The starting design, a helical minibinder of 74 residues, had no well-defined seat on its target, a DUF2442 domain-containing protein from Chloroflexota. All structures and binding outcomes described here were computed, not measured.

Target sequence, possibly a single domain of the protein: MSEQRIFDAKLYRVSDFEIVADYTLRVKFNDGTERVIDFEPLLRGPVFGPLRDRALFAQVKLEANFGALEWPTGADIDPTILHDWPEHAPSIIERRREQFAVSVIGGGSA

Starting binder sequence: SLEKMEKEILEEADKSDRFVFMIEEIKVIMKRIKENGLKDKVEDLLRELKEYIKQGDDIKSKEVRRKIRKILMQ

Predicted complex (target, then binder):
């Protein structure tokens, strides 16, 4: 059997997490993987910006139905994105930098 | 048609702060839909997702995304 359906058969779930710094979580998954993820670069804009309040960020919890991380503001992050964070992070960080530039960053500055 | 639908959804999501993580999720979801031939099962959900993103309805967008993920997990 090829690897054609590996993501479909093994969608990941967060099994546990721990806050290890102001905006940094150690996240464990059902497959035994651990990731240490710094969320600070992503905490921008109307939805995620409020989580720069450390008290709000610290209220993160595990959503039981899908094994996702969720904050009281309703913000959430899919466990597959967290599991494959090194693959996804560059695109996410770049997109947020472009979206919330104080000066012209997209076409004019770059 | 599925690729057209993907482009339209990603364009709407790119306009919103809420959906920056969803953009990467949508790419993963669309790849799995294509690989497994699941277009017919999720077409209506993809159409709903686009509409809710366009409306800025974060709660409904989240619900549709969860339904799609549930189908992919089976």
């Amino acid at each position: 059997m090829s690897e054609q359906r590996i993501f479909d058969a093994k969608l990941y779930r967060v099994s546990d997490f721990e806050i290890v710094a102001d905006y940094t979580l150690r996240v464990k998954f059902n497959d035994g993987t651990e990731r240490v993820i710094d969320f600070e670069p992503l905490l921008r804009g109307p939805v995620f910006g409020p989580l720069r309040d450390r008290a709000l960020f610290a209220q993160v919890k595990l959503e039981a139905n899908f094994g996702a991380l969720e904050w009281p503001t309703g913000a959430d992050i899919d466990p597959t994105i967290l599991h494959d964070w090194p693959e996804h992070a560059p695109s996410i960080i770049e997109r947020r930098r472009e979206q919330f530039a104080v000066s012209v960053i997209g076409g004019g500055s770059a | 048609s599925l690729e057209k639908m993907e482009k339209e959804i990603l364009e709407e999501a790119d306009k919103s702060d809420r959906f920056v993580f969803m953009i990467e999720e949508i790419k993963v979801i669309m790849k799995r839909i294509k690989e497994n031939g699941l277009k017919d099962k999720v077409e209506d959900l993809l159409r709903e997702l686009k509409e809710y993103i366009k409306q800025g309805d974060d709660i409904k967008s989240k619900e549709v995304r969860r339904k799609i993920r549930k189908i992919l997990m089976q």

Each candidate carried one replacement in the binder and was compared with the reference, meaning the best design up to that point. The starting design served as the first reference.

E24R reversed a charge in helix 2 of the binder, where the glutamate had no partners that could be reliably assigned. The replacement was predicted to be harmful. The candidate could not be placed with confidence either, so contacts offered no explanation.

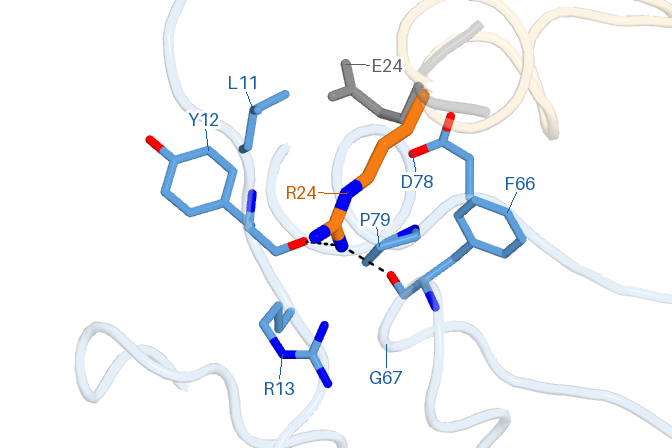
E24R, with the old binder laid onto the new pose, showing the old side chain in gray, the new one in orange and target residues including L11, R13, F66 and D78 in blue. Only one of the repeated predictions is pictured each time, with dashes for its possible hydrogen bonds; the text counts only contacts that most of the models share.

L72I exchanged a leucine in helix 4, also without assignable partners, for its beta-branched isomer. It was predicted to be harmless, though no improvement. The binder's position remained uncertain, and the leucine was kept.

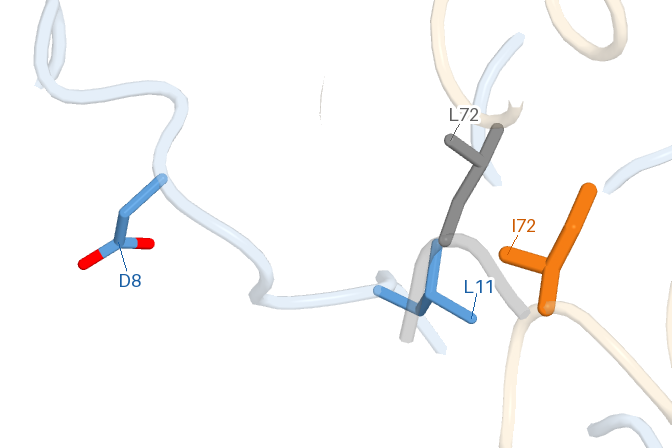
L72I, shown with target residues D8 and L11.

M73N put a short polar amide in place of the neighboring methionine, whose contacts were equally unclear. This too came out as harmless in the prediction. With neither design settled on the target, the comparison said little about the position, and the reference stood.

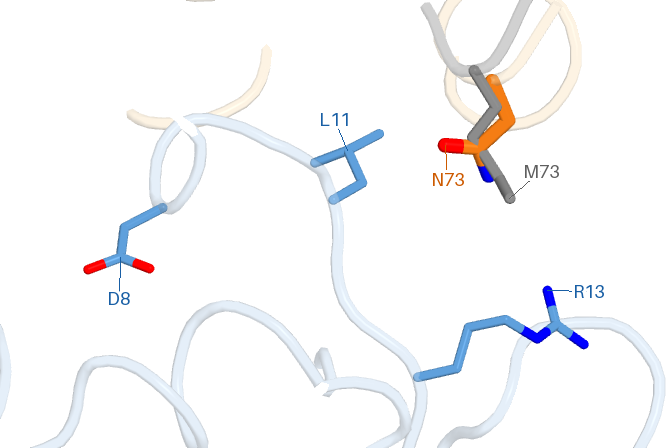
M73N, shown with target residues D8, L11 and R13.

R32H replaced a long, positive arginine in helix 2, which had no defined contacts, with a compact ring. The change was predicted to be helpful, and this candidate became the reference. The binder now took up a definite position, with H32 resting against target K10 and L11. A largely neutral histidine was probably easier to accommodate beside the target's lysine than another positive charge.

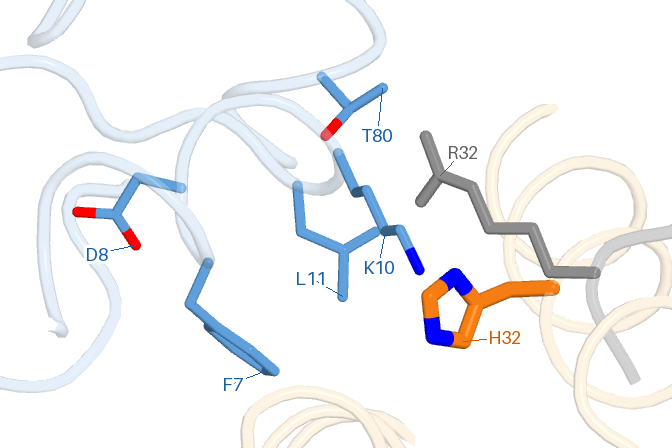
R32H, with F7, D8, K10, L11 and T80 of the target.

R66Y, made on the design carrying H32, removed a helix 4 arginine that lay against target F66 and formed salt bridges with target E70 and D76. The prediction marked it as harmful, and the binder lost its definite placement. Tyrosine could in principle stack with a phenylalanine, but it lacked the positive charge that this acidic patch appeared to need.

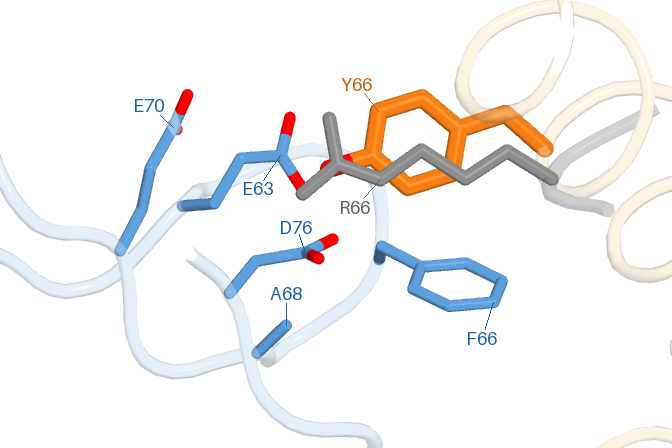
R66Y, with E63, F66, A68, E70 and D76 of the target.

E25Q neutralized a helix 2 glutamate that sat near the like charges of target D76 and D78, hydrogen-bonded to the D78 backbone and leaned on D78 and I81. It was predicted to be harmless and was not carried forward. Glutamine preserved the hydrogen bond and the packing while removing the repulsion, which suggested that the repulsion had cost little.

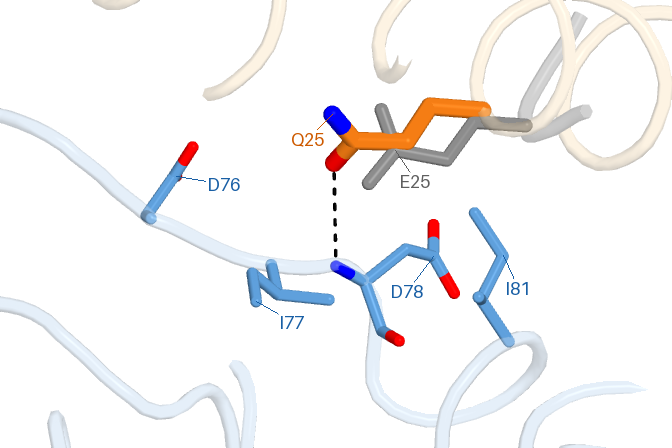
E25Q beside target residues D76, I77, D78 and I81.

E25D kept the charge of that glutamate but shortened its reach toward target D78 and I81 by one carbon. The predicted effect was harmful, and no reliable arrangement of the complex emerged. Read alongside the glutamine result, this implied that length mattered more than charge here, perhaps because the backbone hydrogen bond and packing required the longer side chain.

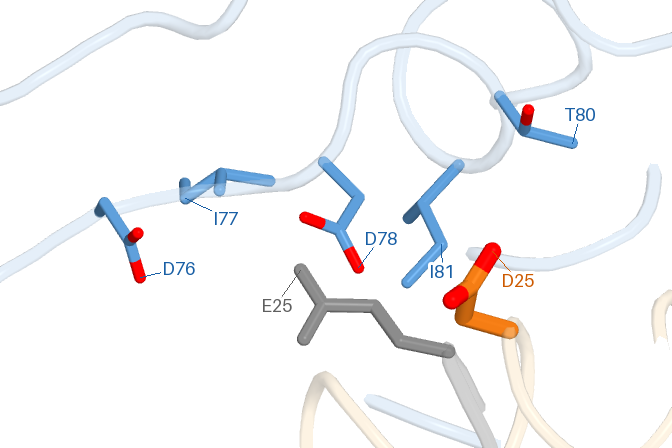
E25D beside target residues D76, I77, D78, T80 and I81.

L72V trimmed a helix 4 leucine that only grazed target F7 and L11. The trimming was predicted to be harmless, and the reference stayed. Valine made no lasting contact with the target, and the binder shifted. Its D17 gained a hydrogen bond to the backbone of target V47 and contacts with V47 and F100, while its V20 left target R96 and its E24 lost a hydrogen bond to target H88 and contact with I92. These gains and losses may have cancelled out.

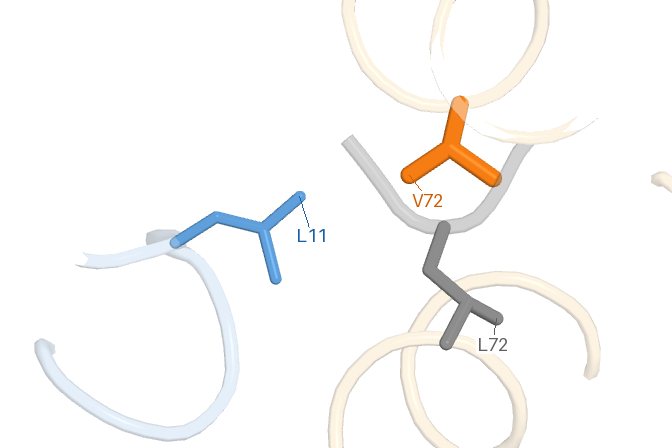
L72V, shown with target residue L11.

K70I placed a branched hydrocarbon in helix 4 where a lysine had brushed target F66. It was predicted to be harmful, leaving the binder without a dependable position. So light a contact did not explain the result, although losing a positive charge near an acidic part of the target may have contributed.

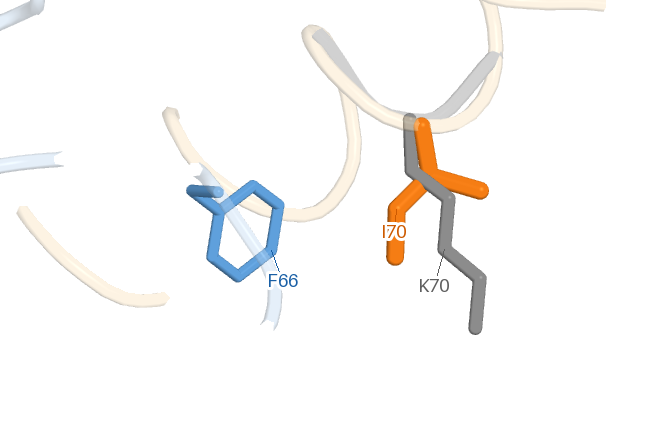
K70I, with the candidate laid onto the earlier design's pose, shown with target residue F66.

D58I swapped a helix 4 aspartate, in marginal contact with target V47, for a hydrophobic side chain. The replacement was harmless by prediction and was not retained. Isoleucine engaged V47 no more closely, though elsewhere binder H32 gained a hydrogen bond to the backbone of target A9. Simply trading the charge for hydrophobicity was apparently not enough to improve the fit.

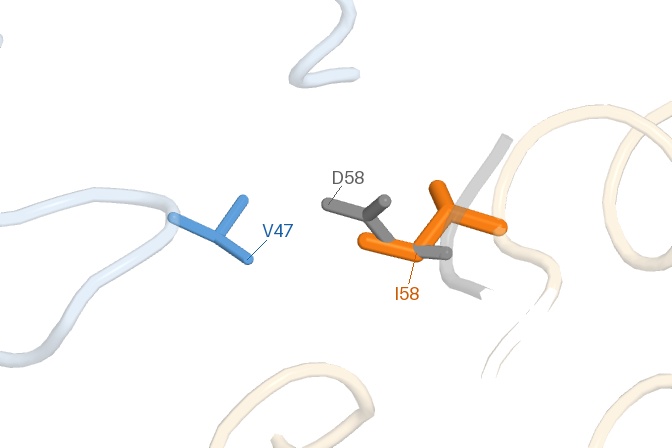
D58I, shown with target residue V47.

M73N was tried again, now with H32 present and the methionine skimming target F7, D8, L11 and R13. In this setting it was predicted to be harmful, and the binder's placement became uncertain. The faint contacts gave no clear reason. The same replacement may have looked neutral in the starting design because there was no settled interface to lose.

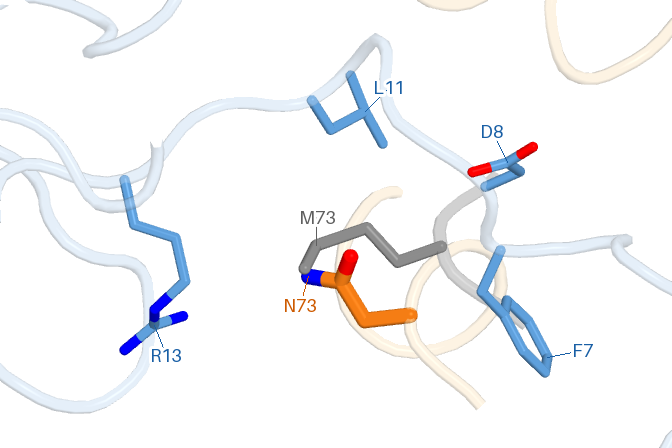
M73N, with F7, D8, L11 and R13 of the target.

R18W introduced a bulky indole into a binder loop, at an arginine that rested on target V47. A harmful effect was predicted, and the candidate found no convincing seat. Tryptophan may have been too large and rigid for a spot that a flexible arginine could fit, but there were no dependable new contacts to confirm this.

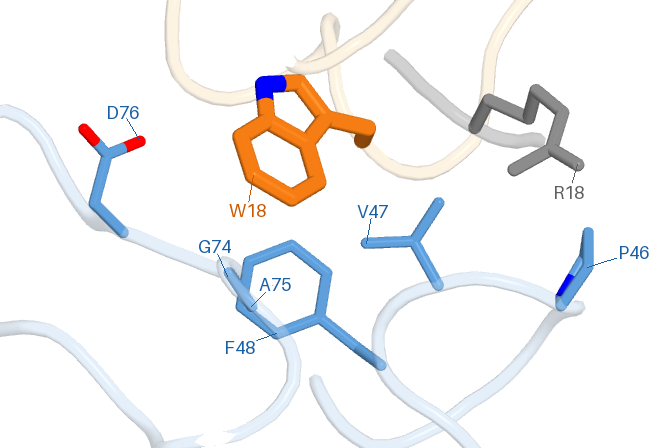
R18W, with P46, V47, F48, G74, A75 and D76 of the target.

M73V substituted a small branched residue for the methionine lying loosely over target F7, D8, L11 and R13. Like asparagine on this reference, valine was predicted to be harmful and left the complex poorly defined. Since one is polar and the other is not, their shared shortness or modest helix-forming tendency seemed a likelier cause than polarity.

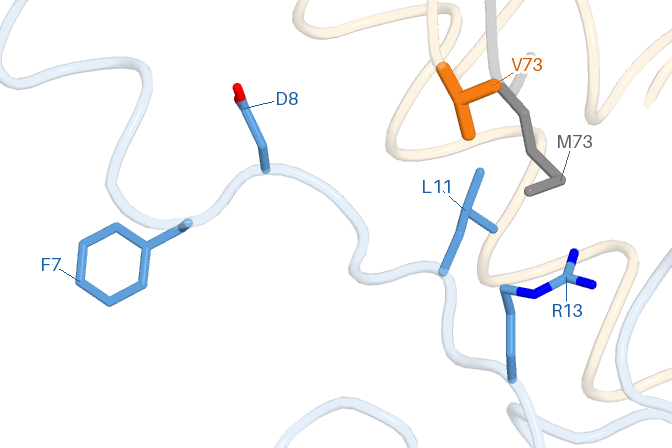
M73V near target residues F7, D8, L11 and R13.

M73E gave the same lightly engaged methionine position a negative charge. It was predicted to be harmless, without displacing the reference. The glutamate lay against target L11 and formed a salt bridge with target R13. Like methionine, it has a fairly long, flexible side chain that suits a helix, which may be why it was tolerated.

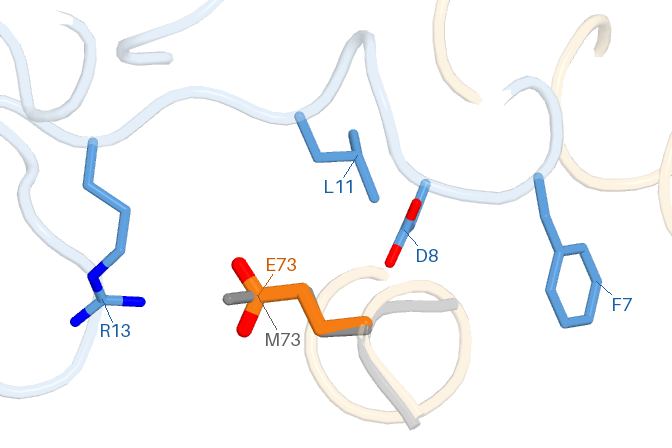
M73E near target residues F7, D8, L11 and R13.

D58Y put a large aromatic side chain in place of the helix 4 aspartate that scarcely reached target V47. This was predicted to be very helpful, and the candidate became the reference by a wide margin. Tyrosine settled against target V47 and A75 and hydrogen-bonded to the backbone and side chain of target D76, while binder I59 gained contact with target G74. Its advantage over aspartate and isoleucine probably came from combining a ring that could span the gap with a hydroxyl that could bond on the far side.

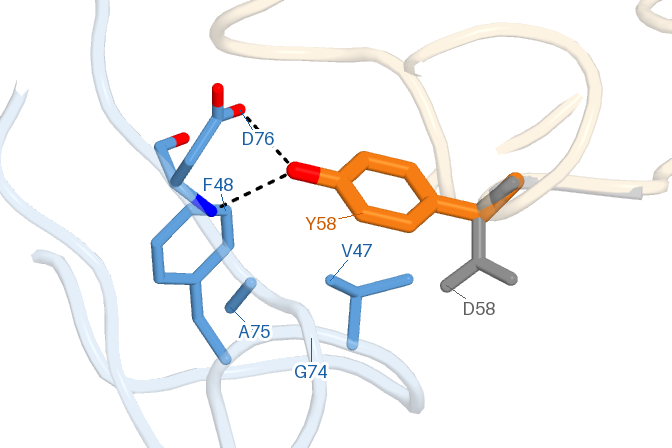
D58Y, with V47, F48, G74, A75 and D76 of the target.

R66E, made on the R32H/D58Y design, reversed the charge of the arginine that contacted target F66 and paired with target E70 and D76. The reversal was predicted to be harmful. Glutamate still touched F66, but it gave up those salt bridges and brought a like charge close to D76. Binder R65 also lost its salt bridge to target D78, although binder E25 no longer crowded the charge of D76. Together with the tyrosine result at position 66, this pointed to a need for positive charge.

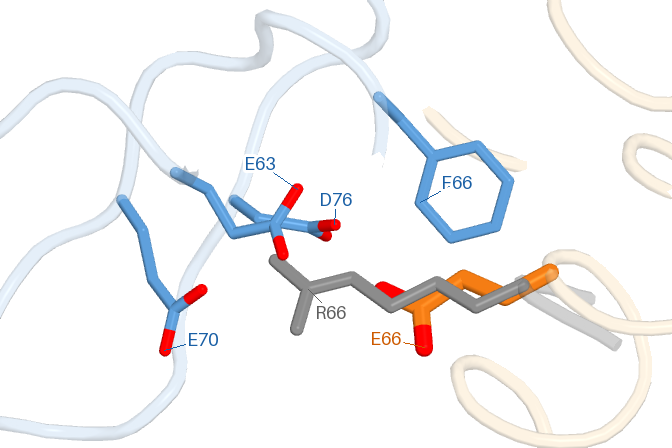
R66E beside target residues E63, F66, E70 and D76.

K31R exchanged one positive residue for another in helix 2, where the lysine lay against target F7. Predicted to be harmless, it left the reference unchanged. Arginine had no persistent partner on the target, so the F7 contact was probably worth little.

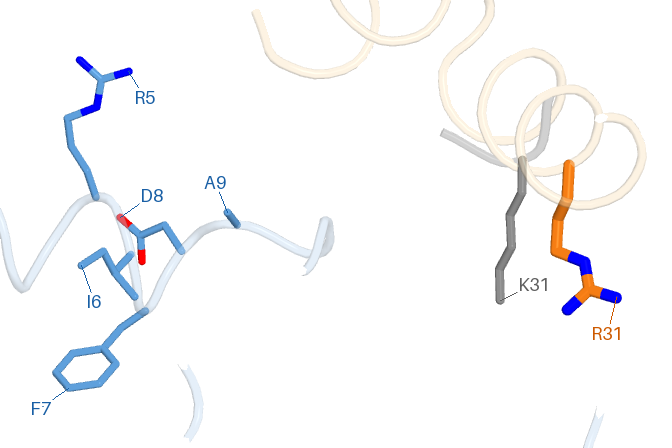
K31R, shown with target residues R5, I6, F7, D8 and A9.

E24W replaced the helix 2 glutamate that, in this reference, hydrogen-bonded to target H88 and S91 and sat against H88 and I92. It was predicted to be harmful. Tryptophan spread across target H88, S91, I92 and R95 but made none of the hydrogen bonds, and binder V20 lost contact with I92. The broader packing seemingly failed to make up for the lost polar interactions and the disturbed neighbor.

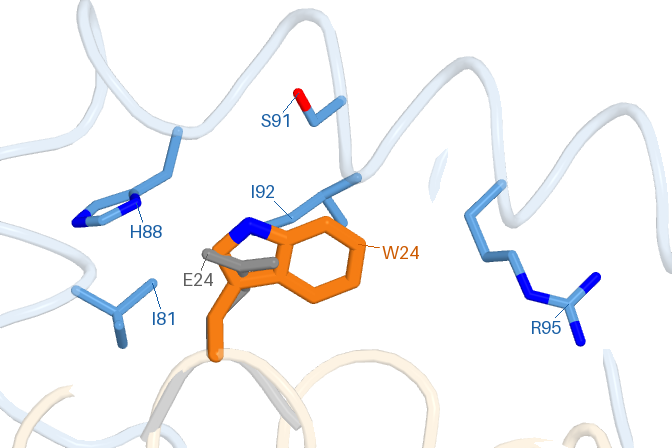
E24W, with I81, H88, S91, I92 and R95 of the target.

R69K altered a helix 4 arginine that touched target L11, F66 and P79, hydrogen-bonded to the Y12 backbone and formed a salt bridge with D78. The replacement was predicted to be helpful and was carried forward. Lysine kept the salt bridge and the F66 contact and now also lay along D78, while letting go of L11, Y12 and P79. The contacts did not readily explain the gain, though the slimmer side chain may have fitted more easily between F66 and D78.

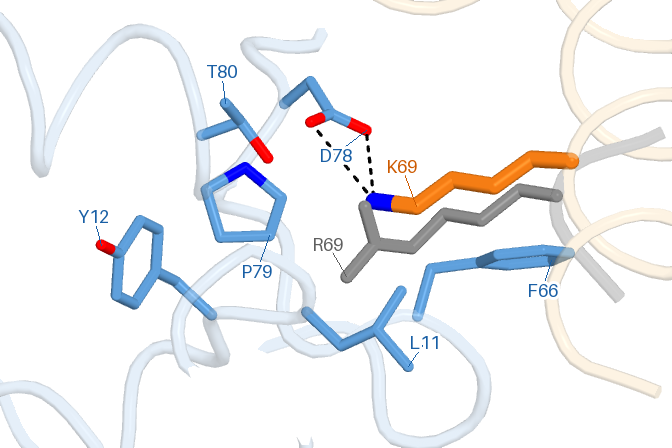
R69K, with L11, Y12, F66, D78, P79 and T80 of the target.

The best design of the series was R32H/D58Y/R69K. It ranked far above the starting design and had a confidently predicted interface.

Final binder sequence: SLEKMEKEILEEADKSDRFVFMIEEIKVIMKHIKENGLKDKVEDLLRELKEYIKQGDYIKSKEVRRKIKKILMQ

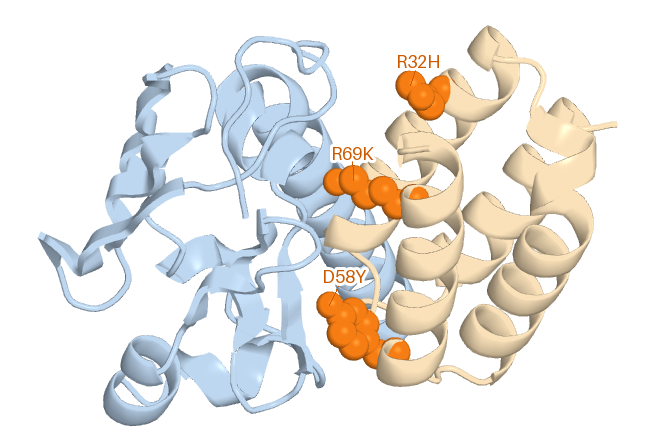
The whole final complex, with the target in pale blue, the binder in pale orange and the side chains of R32H/D58Y/R69K as orange spheres.

Overall, the predictions favored a binder that presented a positive helix 4 to the target's acidic residues. In the final model, binder K62 paired with target E70, R65 with D76, R66 with E70 and D76, and K69 with D78. Binder R66, K69, K70 and M73 also gathered around target F66. Helix 2 supplied a hydrophobic anchor in F21, which nestled among target L42, F48, I77, W85 and I92. Binder F21, K62 and R65 were never varied, so their importance was inferred from the model alone.

Among the binder positions tested, the predictions most strongly favored tyrosine at 58, able to pack against target V47 and A75 while hydrogen-bonding to D76. They preferred lysine to arginine at 69 and histidine to arginine at 32, although H32 was not among the final model's contacts. They also favored keeping arginine at 66 and a hydrogen-bonding glutamate at 24, with glutamate or glutamine at 25 and methionine or glutamate at 73. Positions 31 and 72 tolerated conservative replacements. The changes to avoid, by these predictions, were removing the positive charge at 66, shortening the side chain at 25 or 73, and placing tryptophan at 18, tryptophan or arginine at 24, or isoleucine at 70.